Minibinder variants against a Bacteroidales HU domain-containing protein

A phenylalanine stood out at the site on the target, an HU domain-containing protein from a Bacteroidales bacterium. Its ring lay near one end of a largely helical surface of methionines, leucines and other nonpolar residues, which an 85-residue minibinder covered with its second and third helices and the loop between them. Nothing was measured at the bench, and all structures and changes in binding were a model's predictions.

Target sequence: MIILLKNIVIMAIKFFKQKRKIVINSVVFEKYLPIMQHETEVGFEEMAQMIEKNSTMSRGDILGVLAELETASIFMLENGHTVRLGLLGAFYPTIEVKSADSPEKVTRKLIKRFKILFKPSKYLKTRFKNVEFVLGDNKVKEVNYKKK

Starting binder sequence: SEELDRKFEQLDRELDEVIAEIAEEVTPARRHRYMDLVQQYGSLLLDSIHEAAESGSMSEEGKKLFRQRAKKFPESLQVLKEAYQ

Predicted complex (target, then binder):
């Protein structure tokens, strides 16, 4: 039983302590909150390398499929289609709009922007409930926001 | 796997059927159905990658089949694009 527990590798997301000022009823409070440590970005090259190592599939074949899926997804989204990416969830095209006083005034000019929203699947949401968090270090950090 | 192969075979038949219908007449319903099938095909390609990663390998025959299926995907997308013109 103990050996089985030792063979389970628990991956955890690191967080750190951040100091922030919060105004409540015109009173300034200094509060402290957890802030997630972001790891480096993983792109298609690194993903394909990992898949190649774990599957004996060719990296070129993996990259080729990923690139074609990108091209297809962009085309489908541009034409107003929802694009579902398996167990991850779906991309939904939508628009930000203004309203008009009558049906006759509904024109293209009321469309402010085209937007894409991502909705995680039930499977992904369930997996996220099991994500573990661990304190990275005990120091309090101030996040320096660039004003520009 | 045999389950993925069955799904690919079913999608291939459905794609061929809709292509024949589109060749007779392009309609919004036929374009929409073809788009849905192309999306399912892409999803099955991702499932094939996931399956290989979970098992830790892909046979040489499996690799050849994956390449054939992967090459069919851009061809199917091109047919879809032409149906929108």
């Amino acid at each position: 039983m103990i050996i089985l527990l030792k063979n389970i590798v628990i991956m955890a997301i690191k967080f750190f302590k951040q100091k922030r000022k919060i105004v409540i009823n015109s009173v300034v409070f200094e509060k402290y909150l957890p802030i997630m440590q972001h790891e480096t970005e993983v792109g298609f090259e690194e993903m394909a390398q990992m898949i190649e190592k774990n599957s004996t599939m060719s990296r070129g074949d993996i990259l080729g499929v990923l690139a074609e899926l990108e091209t297809a997804s962009i085309f489908m989204l541009e034409n107003g289609h929802t694009v579902r990416l398996g167990l991850l969830g779906a991309f939904y095209p939508t628009i930000e709009v203004k309203s008009a006083d009558s049906p006759e005034k509904v024109t293209r000019k009321l469309i402010k922007r085209f937007k894409i929203l991502f909705k995680p699947s039930k499977y992904l949401k369930t997996r996220f409930k099991n994500v573990e968090f661990v304190l990275g270090d005990n120091k309090v950090k101030e996040v320096n926001y660039k004003k520009k | 796997s045999e389950e993925l192969d069955r799904k690919f075979e079913q999608l291939d038949r459905e794609l061929d059927e809709v292509i024949a219908e589109i060749a007779e007449e392009v309609t919004p319903a036929r374009r929409h159905r073809y788009m849905d099938l192309v999306q399912q095909y892409g999803s099955l390609l991702l499932d094939s990658i996931h399956e290989a990663a979970e098992s830790g390998s892909m046979s040489e025959e499996g690799k050849k089949l994956f390449r054939q299926r992967a090459k069919k995907f851009p061809e199917s997308l091109q047919v879809l694009k032409e149906a929108y013109q």

Each mutant was made from, and compared with, the baseline, meaning the best design up to that point. All swaps were in the binder, and the target's residues are identified as such.

1. Lys81 to Leu changed a helix 3 residue that rested against target Phe75. The mutant ranked far worse than the starting design. It had no reliable bound pose, so the cause was unclear, but lysine may have suited this spot by offering a hydrocarbon stem to the ring and a charged tip to water.

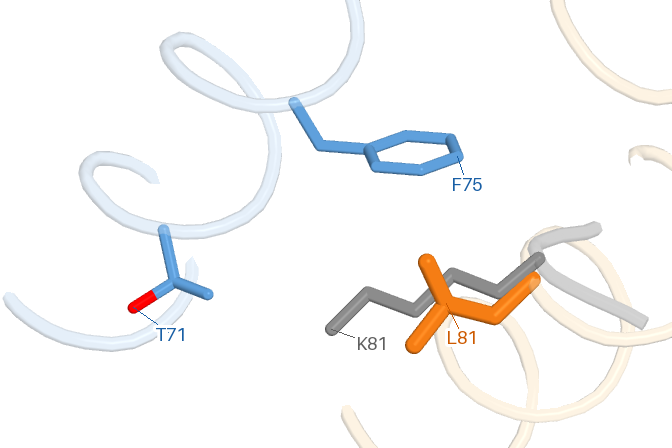
Lys81 to Leu is shown with the old side chain in gray, the new one in orange, and target Thr71 and Phe75 in blue. Dashes in these pictures mark polar contacts in a single prediction; the discussion ignores those that don't recur across predictions.

2. Ala70 to Phe enlarged a helix 3 side chain that only grazed target Val65. Computed binding went down sharply, and the binder could not be placed with confidence. The alanine probably sat where the two proteins came too close to admit a ring.

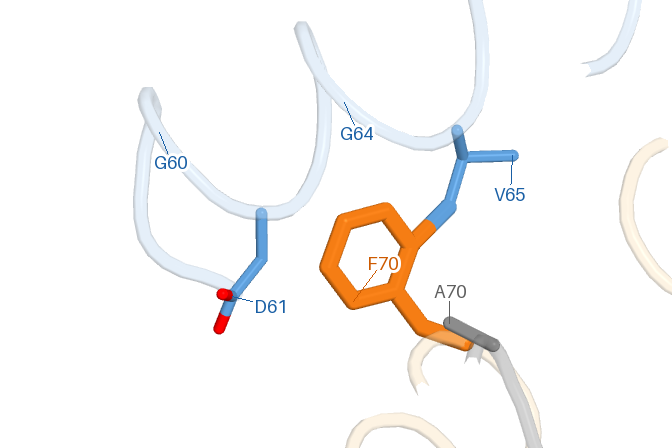
Ala70 to Phe is shown with target Gly60, Asp61, Gly64 and Val65.

3. Val38 to Leu and Leu77 to Pro were made together. Val38, on helix 2, touched target Met76, while Leu77, on helix 3, touched target Thr71 and Ala72. This was a far poorer predicted binder, with no dependable pose. Proline lacks the backbone NH that a helix needs and was the likelier culprit, although the swaps were not separated.

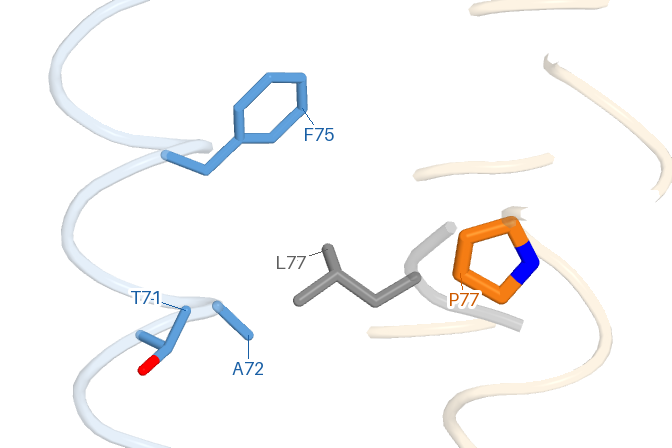
Leu77 to Pro is overlaid on the earlier pose, beside target Thr71, Ala72 and Phe75.

4. Ser48 to Glu on helix 2 and Glu75 to Gln on helix 3 replaced residues with no lasting contact with the target. The mutant ranked worse, and its placement was uncertain. The contacts did not explain the decline.

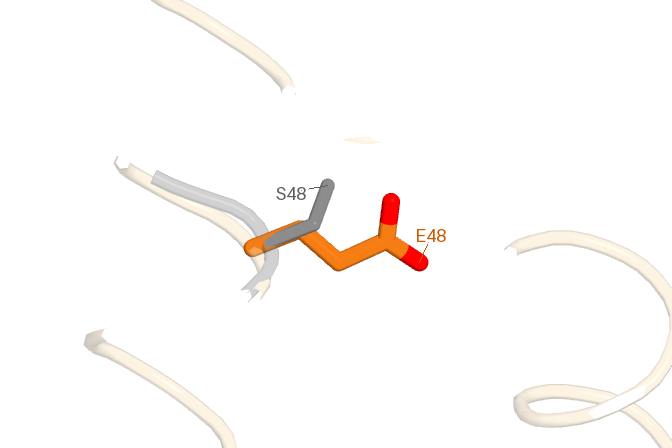
Ser48 to Glu is shown with no target residue near enough to draw.

5. Pro74 to Ala and Leu77 to Phe both fell on helix 3, where the proline met target Glu68 and the leucine met target Thr71 and Ala72. The mutant was predicted to bind more tightly and replaced the starting design as the baseline. Both positions kept their partners, and Phe77 also reached target Phe75. Aromatic packing and a more regular helix without proline were both plausible benefits, but neither swap was tested alone.

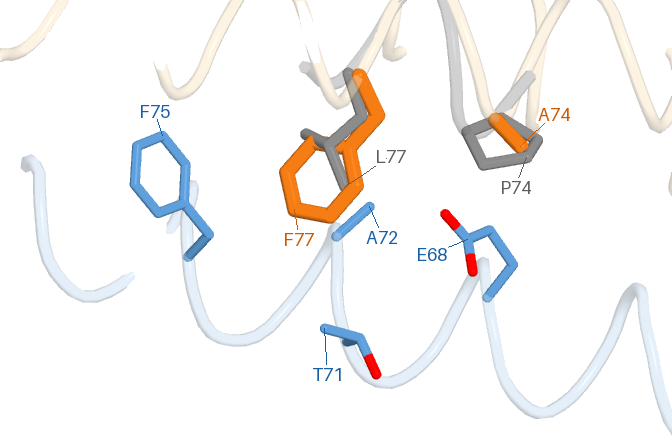
Pro74 to Ala and Leu77 to Phe are shown with target Glu68, Thr71, Ala72 and Phe75.

6. Lys63 to Ala shortened a helix 3 side chain that hydrogen-bonded to the backbone of target Thr56. Computed binding fell steeply. Ala63 had no persistent contact, and the backbone hydrogen bond between binder Met58 and target Ser55 also disappeared. The lysine's long reach and amino group probably helped secure this target loop, which a methyl group could not do.

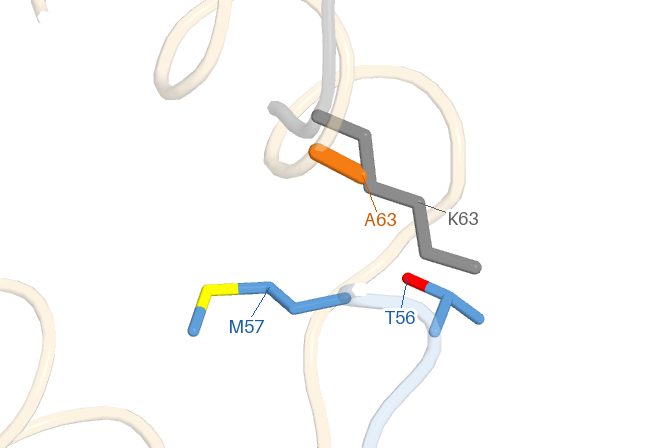
Lys63 to Ala is shown with target Thr56 and Met57.

7. Leu46 to Arg altered a helix 2 residue lying against target Leu69. The mutant was predicted to bind far more weakly. No convincing complex emerged, probably because a charge had been pushed into a nonpolar contact with little access to water.

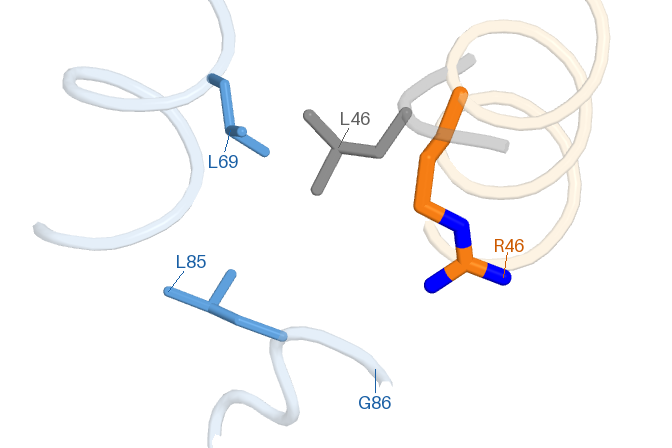
Leu46 to Arg is shown with target Leu69, Leu85 and Gly86.

8. Gln39 to Asn trimmed a helix 2 amide that, in the baseline, touched target Met76 and Val83 and hydrogen-bonded to the backbone of target Thr82 and Arg84. The mutant ranked better, and the swap was carried forward. Asn39 kept the packing and the bond to target Arg84, while the bond to target Thr82 went, as did one between binder Tyr84 and target His81. The contacts alone did not explain the gain, though a shorter side chain may have given up less freedom when held against the strand.

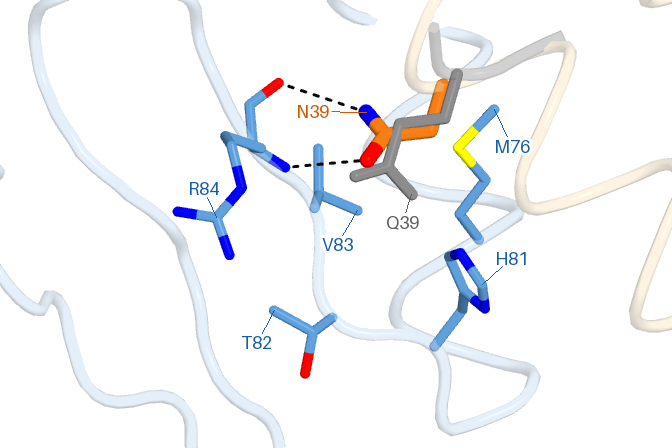
Gln39 to Asn is shown with target Met76 and His81 through Arg84.

9. Phe73 to His exchanged a helix 3 ring that lay on target Glu68 and Leu69. The result was a much poorer predicted binder with no well-defined pose. Histidine is smaller and more polar, so the site seemed to need nonpolar bulk more than aromatic character as such.

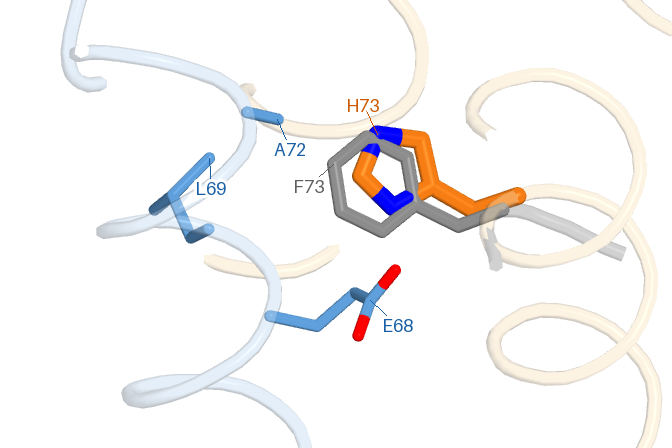
Phe73 to His is overlaid on the earlier pose, beside target Glu68, Leu69 and Ala72.

10. Ser57 to His changed a loop residue that brushed target Asn54, Ser55 and Thr56. Computed binding was about the same, and the baseline stayed. His57 only skimmed target Ser55 and Thr56, suggesting a peripheral position. Elsewhere, binder Met35 gained contact with target Phe75, and binder Met58 lost its backbone bond to target Ser55.

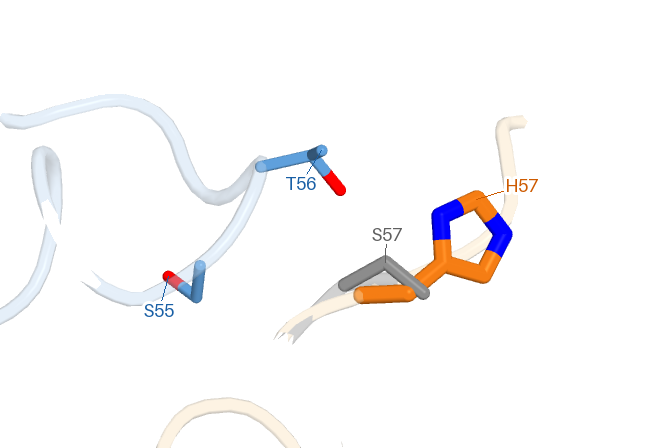
Ser57 to His is shown with target Ser55 and Thr56.

11. Ser43 to Ala was paired with Arg67 to Lys. The serine, on helix 2, hydrogen-bonded to the backbone of target Gly86, and the arginine, on helix 3, formed a salt bridge with target Asp61. The pair ranked far worse. Lys67 preserved the bridge, but Ala43 made only glancing contact with target Arg84 and Gly86. Binder His50 also left target Leu87, while binder Met35 reached target Phe75. The missing hydroxyl was the more obvious explanation, though lysine may also have been an imperfect substitute for arginine.

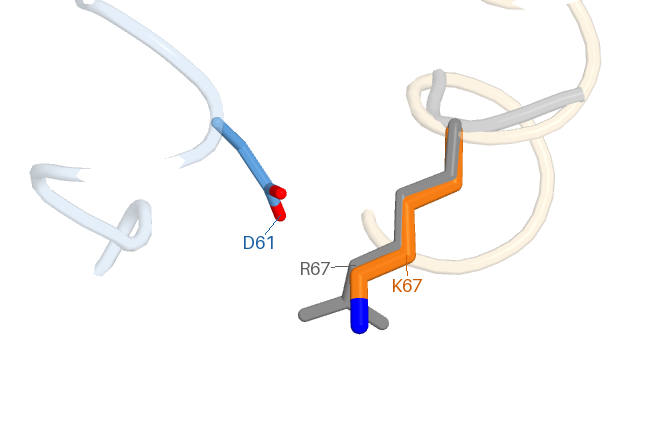
Arg67 to Lys is shown with target Asp61.

12. Asp36 to Thr and His50 to Phe were combined on helix 2, where the aspartate just reached target His81 and the histidine leaned on target Leu87. The mutant ranked about level and was not kept. Neither new side chain held a contact, and the backbone bond from binder Met58 to target Ser55 was lost. Gains elsewhere may have compensated: binder Asp47 bonded to the backbone of target Leu87, binder Ile49 met target Val65, and binder Glu54 formed a salt bridge with target Arg127.

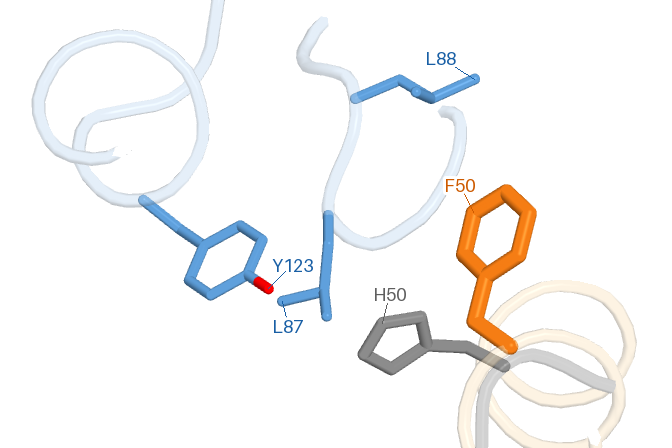
His50 to Phe is shown with target Leu87, Leu88 and Tyr123.

13. Ala52 to Tyr on helix 2 came with Phe66 to Leu on helix 3. Both original residues touched target Met57, and Phe66 also covered target Asp61 and Val65. Computed binding dropped a long way, leaving no trustworthy pose. Tyrosine may have crowded the methionine, leucine may have left a gap beside it, or both.

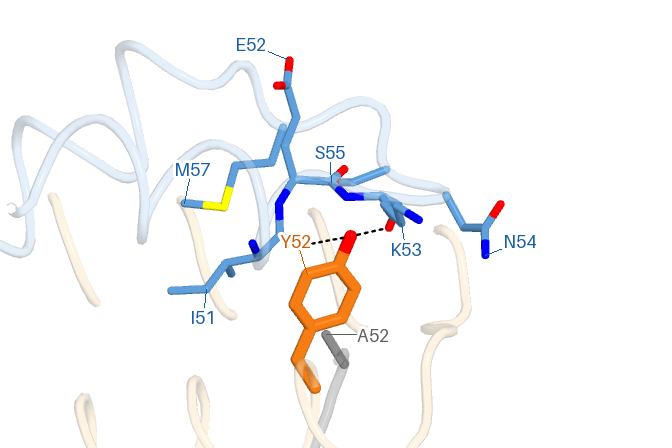
Ala52 to Tyr is shown with target Ile51 through Ser55 and Met57.

14. His50 to Tyr, made alone, replaced the ring that leaned on target Leu87. Predicted binding was essentially unchanged, so the baseline kept histidine. Tyr50 retained the packing and added hydrogen bonds to target Tyr123 and Arg127. These may have been worth little more than the bonds to water that they displaced.

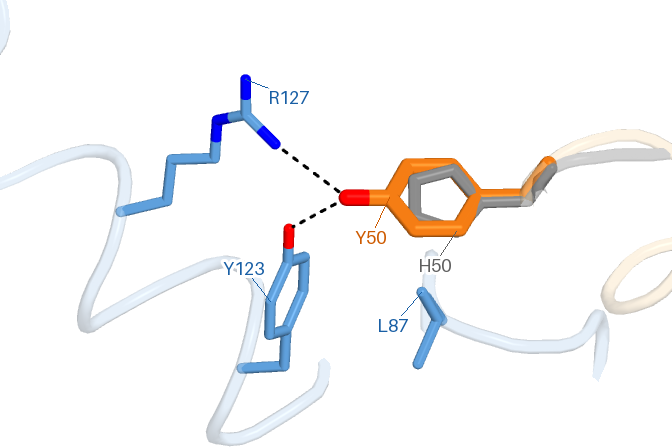
His50 to Tyr is shown with target Leu87, Tyr123 and Arg127.

15. Ala53 to Tyr enlarged a residue near the end of helix 2 that lightly touched target Asn54 and Ser55. The mutant was a better predicted binder and became the baseline. Tyr53 settled against target Ile51 and Asn54, apparently covering helical surface that alanine had been too short to reach.

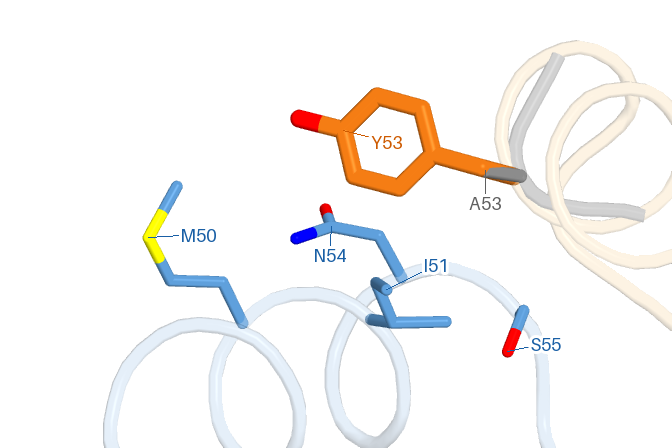
Ala53 to Tyr is shown with target Met50, Ile51, Asn54 and Ser55.

16. Leu45 to Arg changed a helix 2 residue in contact with target Val65. The mutant ranked far worse and had no credible docked arrangement. As at neighbouring position 46, the likely cost was placing a charge against a hydrocarbon surface.

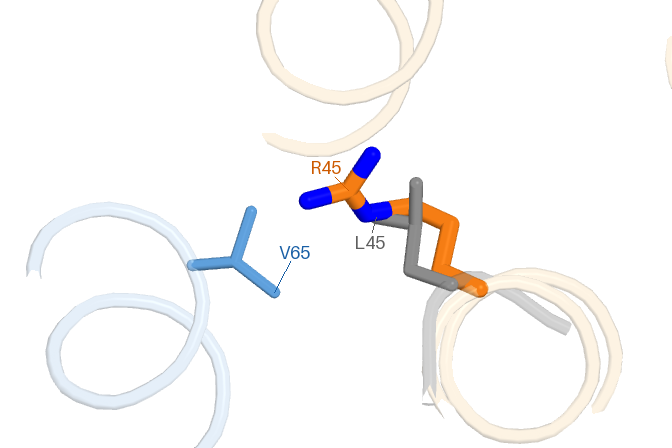
Leu45 to Arg is overlaid on the earlier pose, beside target Val65.

17. Met58 to Asp replaced a loop residue that lay against target Met57 and used its backbone to hydrogen-bond with target Ser55 and Thr56. The mutant was predicted to bind much more weakly. Asp58 touched only target Thr56. Binder Ser57 gained a backbone bond to that threonine, but binder Lys63 lost its own bond there, and binder Asn39 came away from target Val83. A short, charged side chain probably could not sustain the methionine packing, allowing the loop to shift.

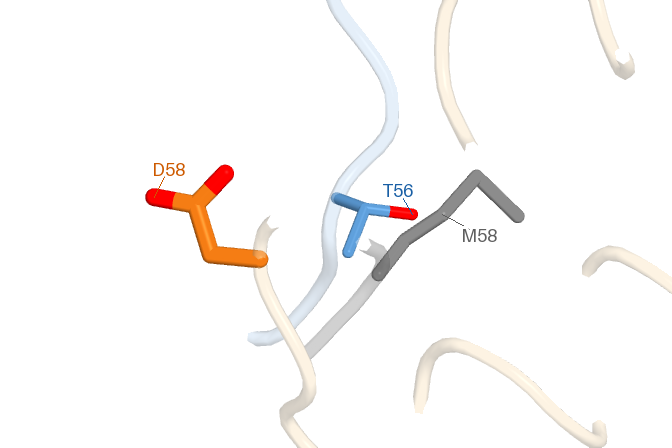
Met58 to Asp is shown beside target Thr56, with the earlier binder overlaid on the mutant's pose.

18. Tyr34 to Leu changed a helix 2 residue without a consistent target partner. The ranking hardly moved, and the swap was not retained. Leu34 likewise stayed out of the interface. The backbone bond between binder Met58 and target Ser55 vanished, as in mutants 10 and 12, suggesting that this bond alone mattered little.

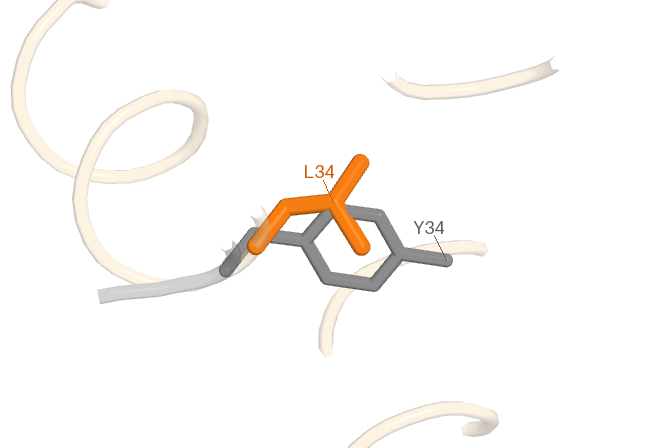
Tyr34 to Leu is shown with no target residue in drawing range.

The best design overall was mutant 15, which carried Gln39 to Asn, Ala53 to Tyr, Pro74 to Ala and Leu77 to Phe. It ranked far better than the start, and its interface was predicted with confidence.

Final binder sequence: SEELDRKFEQLDRELDEVIAEIAEEVTPARRHRYMDLVNQYGSLLLDSIHEAYESGSMSEEGKKLFRQRAKKFAESFQVLKEAYQ

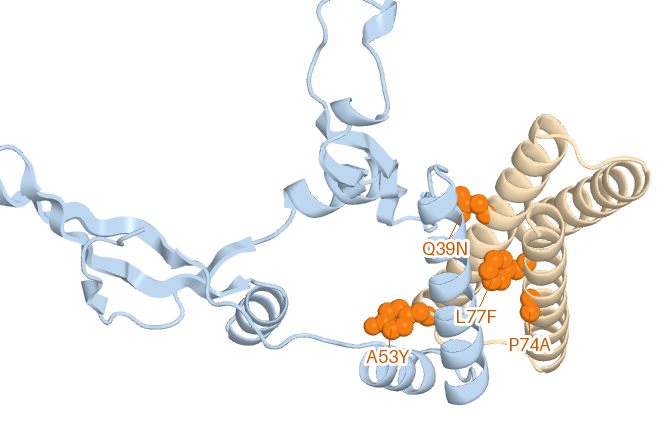
The whole final complex is shown with the target in pale blue, the binder in pale orange, and side chains that differ from the start as orange spheres.

Against this target, the predictions favored a nonpolar centre, with binder Leu45, Leu46 and Phe73 over target Val65 and Leu69, and binder Ala52, Met58 and Phe66 around target Met57. They rewarded extending that surface with tyrosine at binder position 53, and with phenylalanine at 77 together with alanine at 74. Around the centre, they favored polar side chains able to reach the target's backbone, namely binder Asn39, Lys63 and probably Ser43. The best design also kept binder Arg67 opposite target Asp61 and binder Lys81 alongside target Phe75.

Binder positions 34, 36, 50 and 57 tolerated the swaps tried without a predicted gain. The predictions argued against charge at 45, 46 or 58, histidine at 73, a bulky ring at 70, alanine at 63 and leucine at 81. Proline at 77, tyrosine at 52, leucine at 66 and alanine at 43 also looked best avoided, though each was seen only alongside a second swap.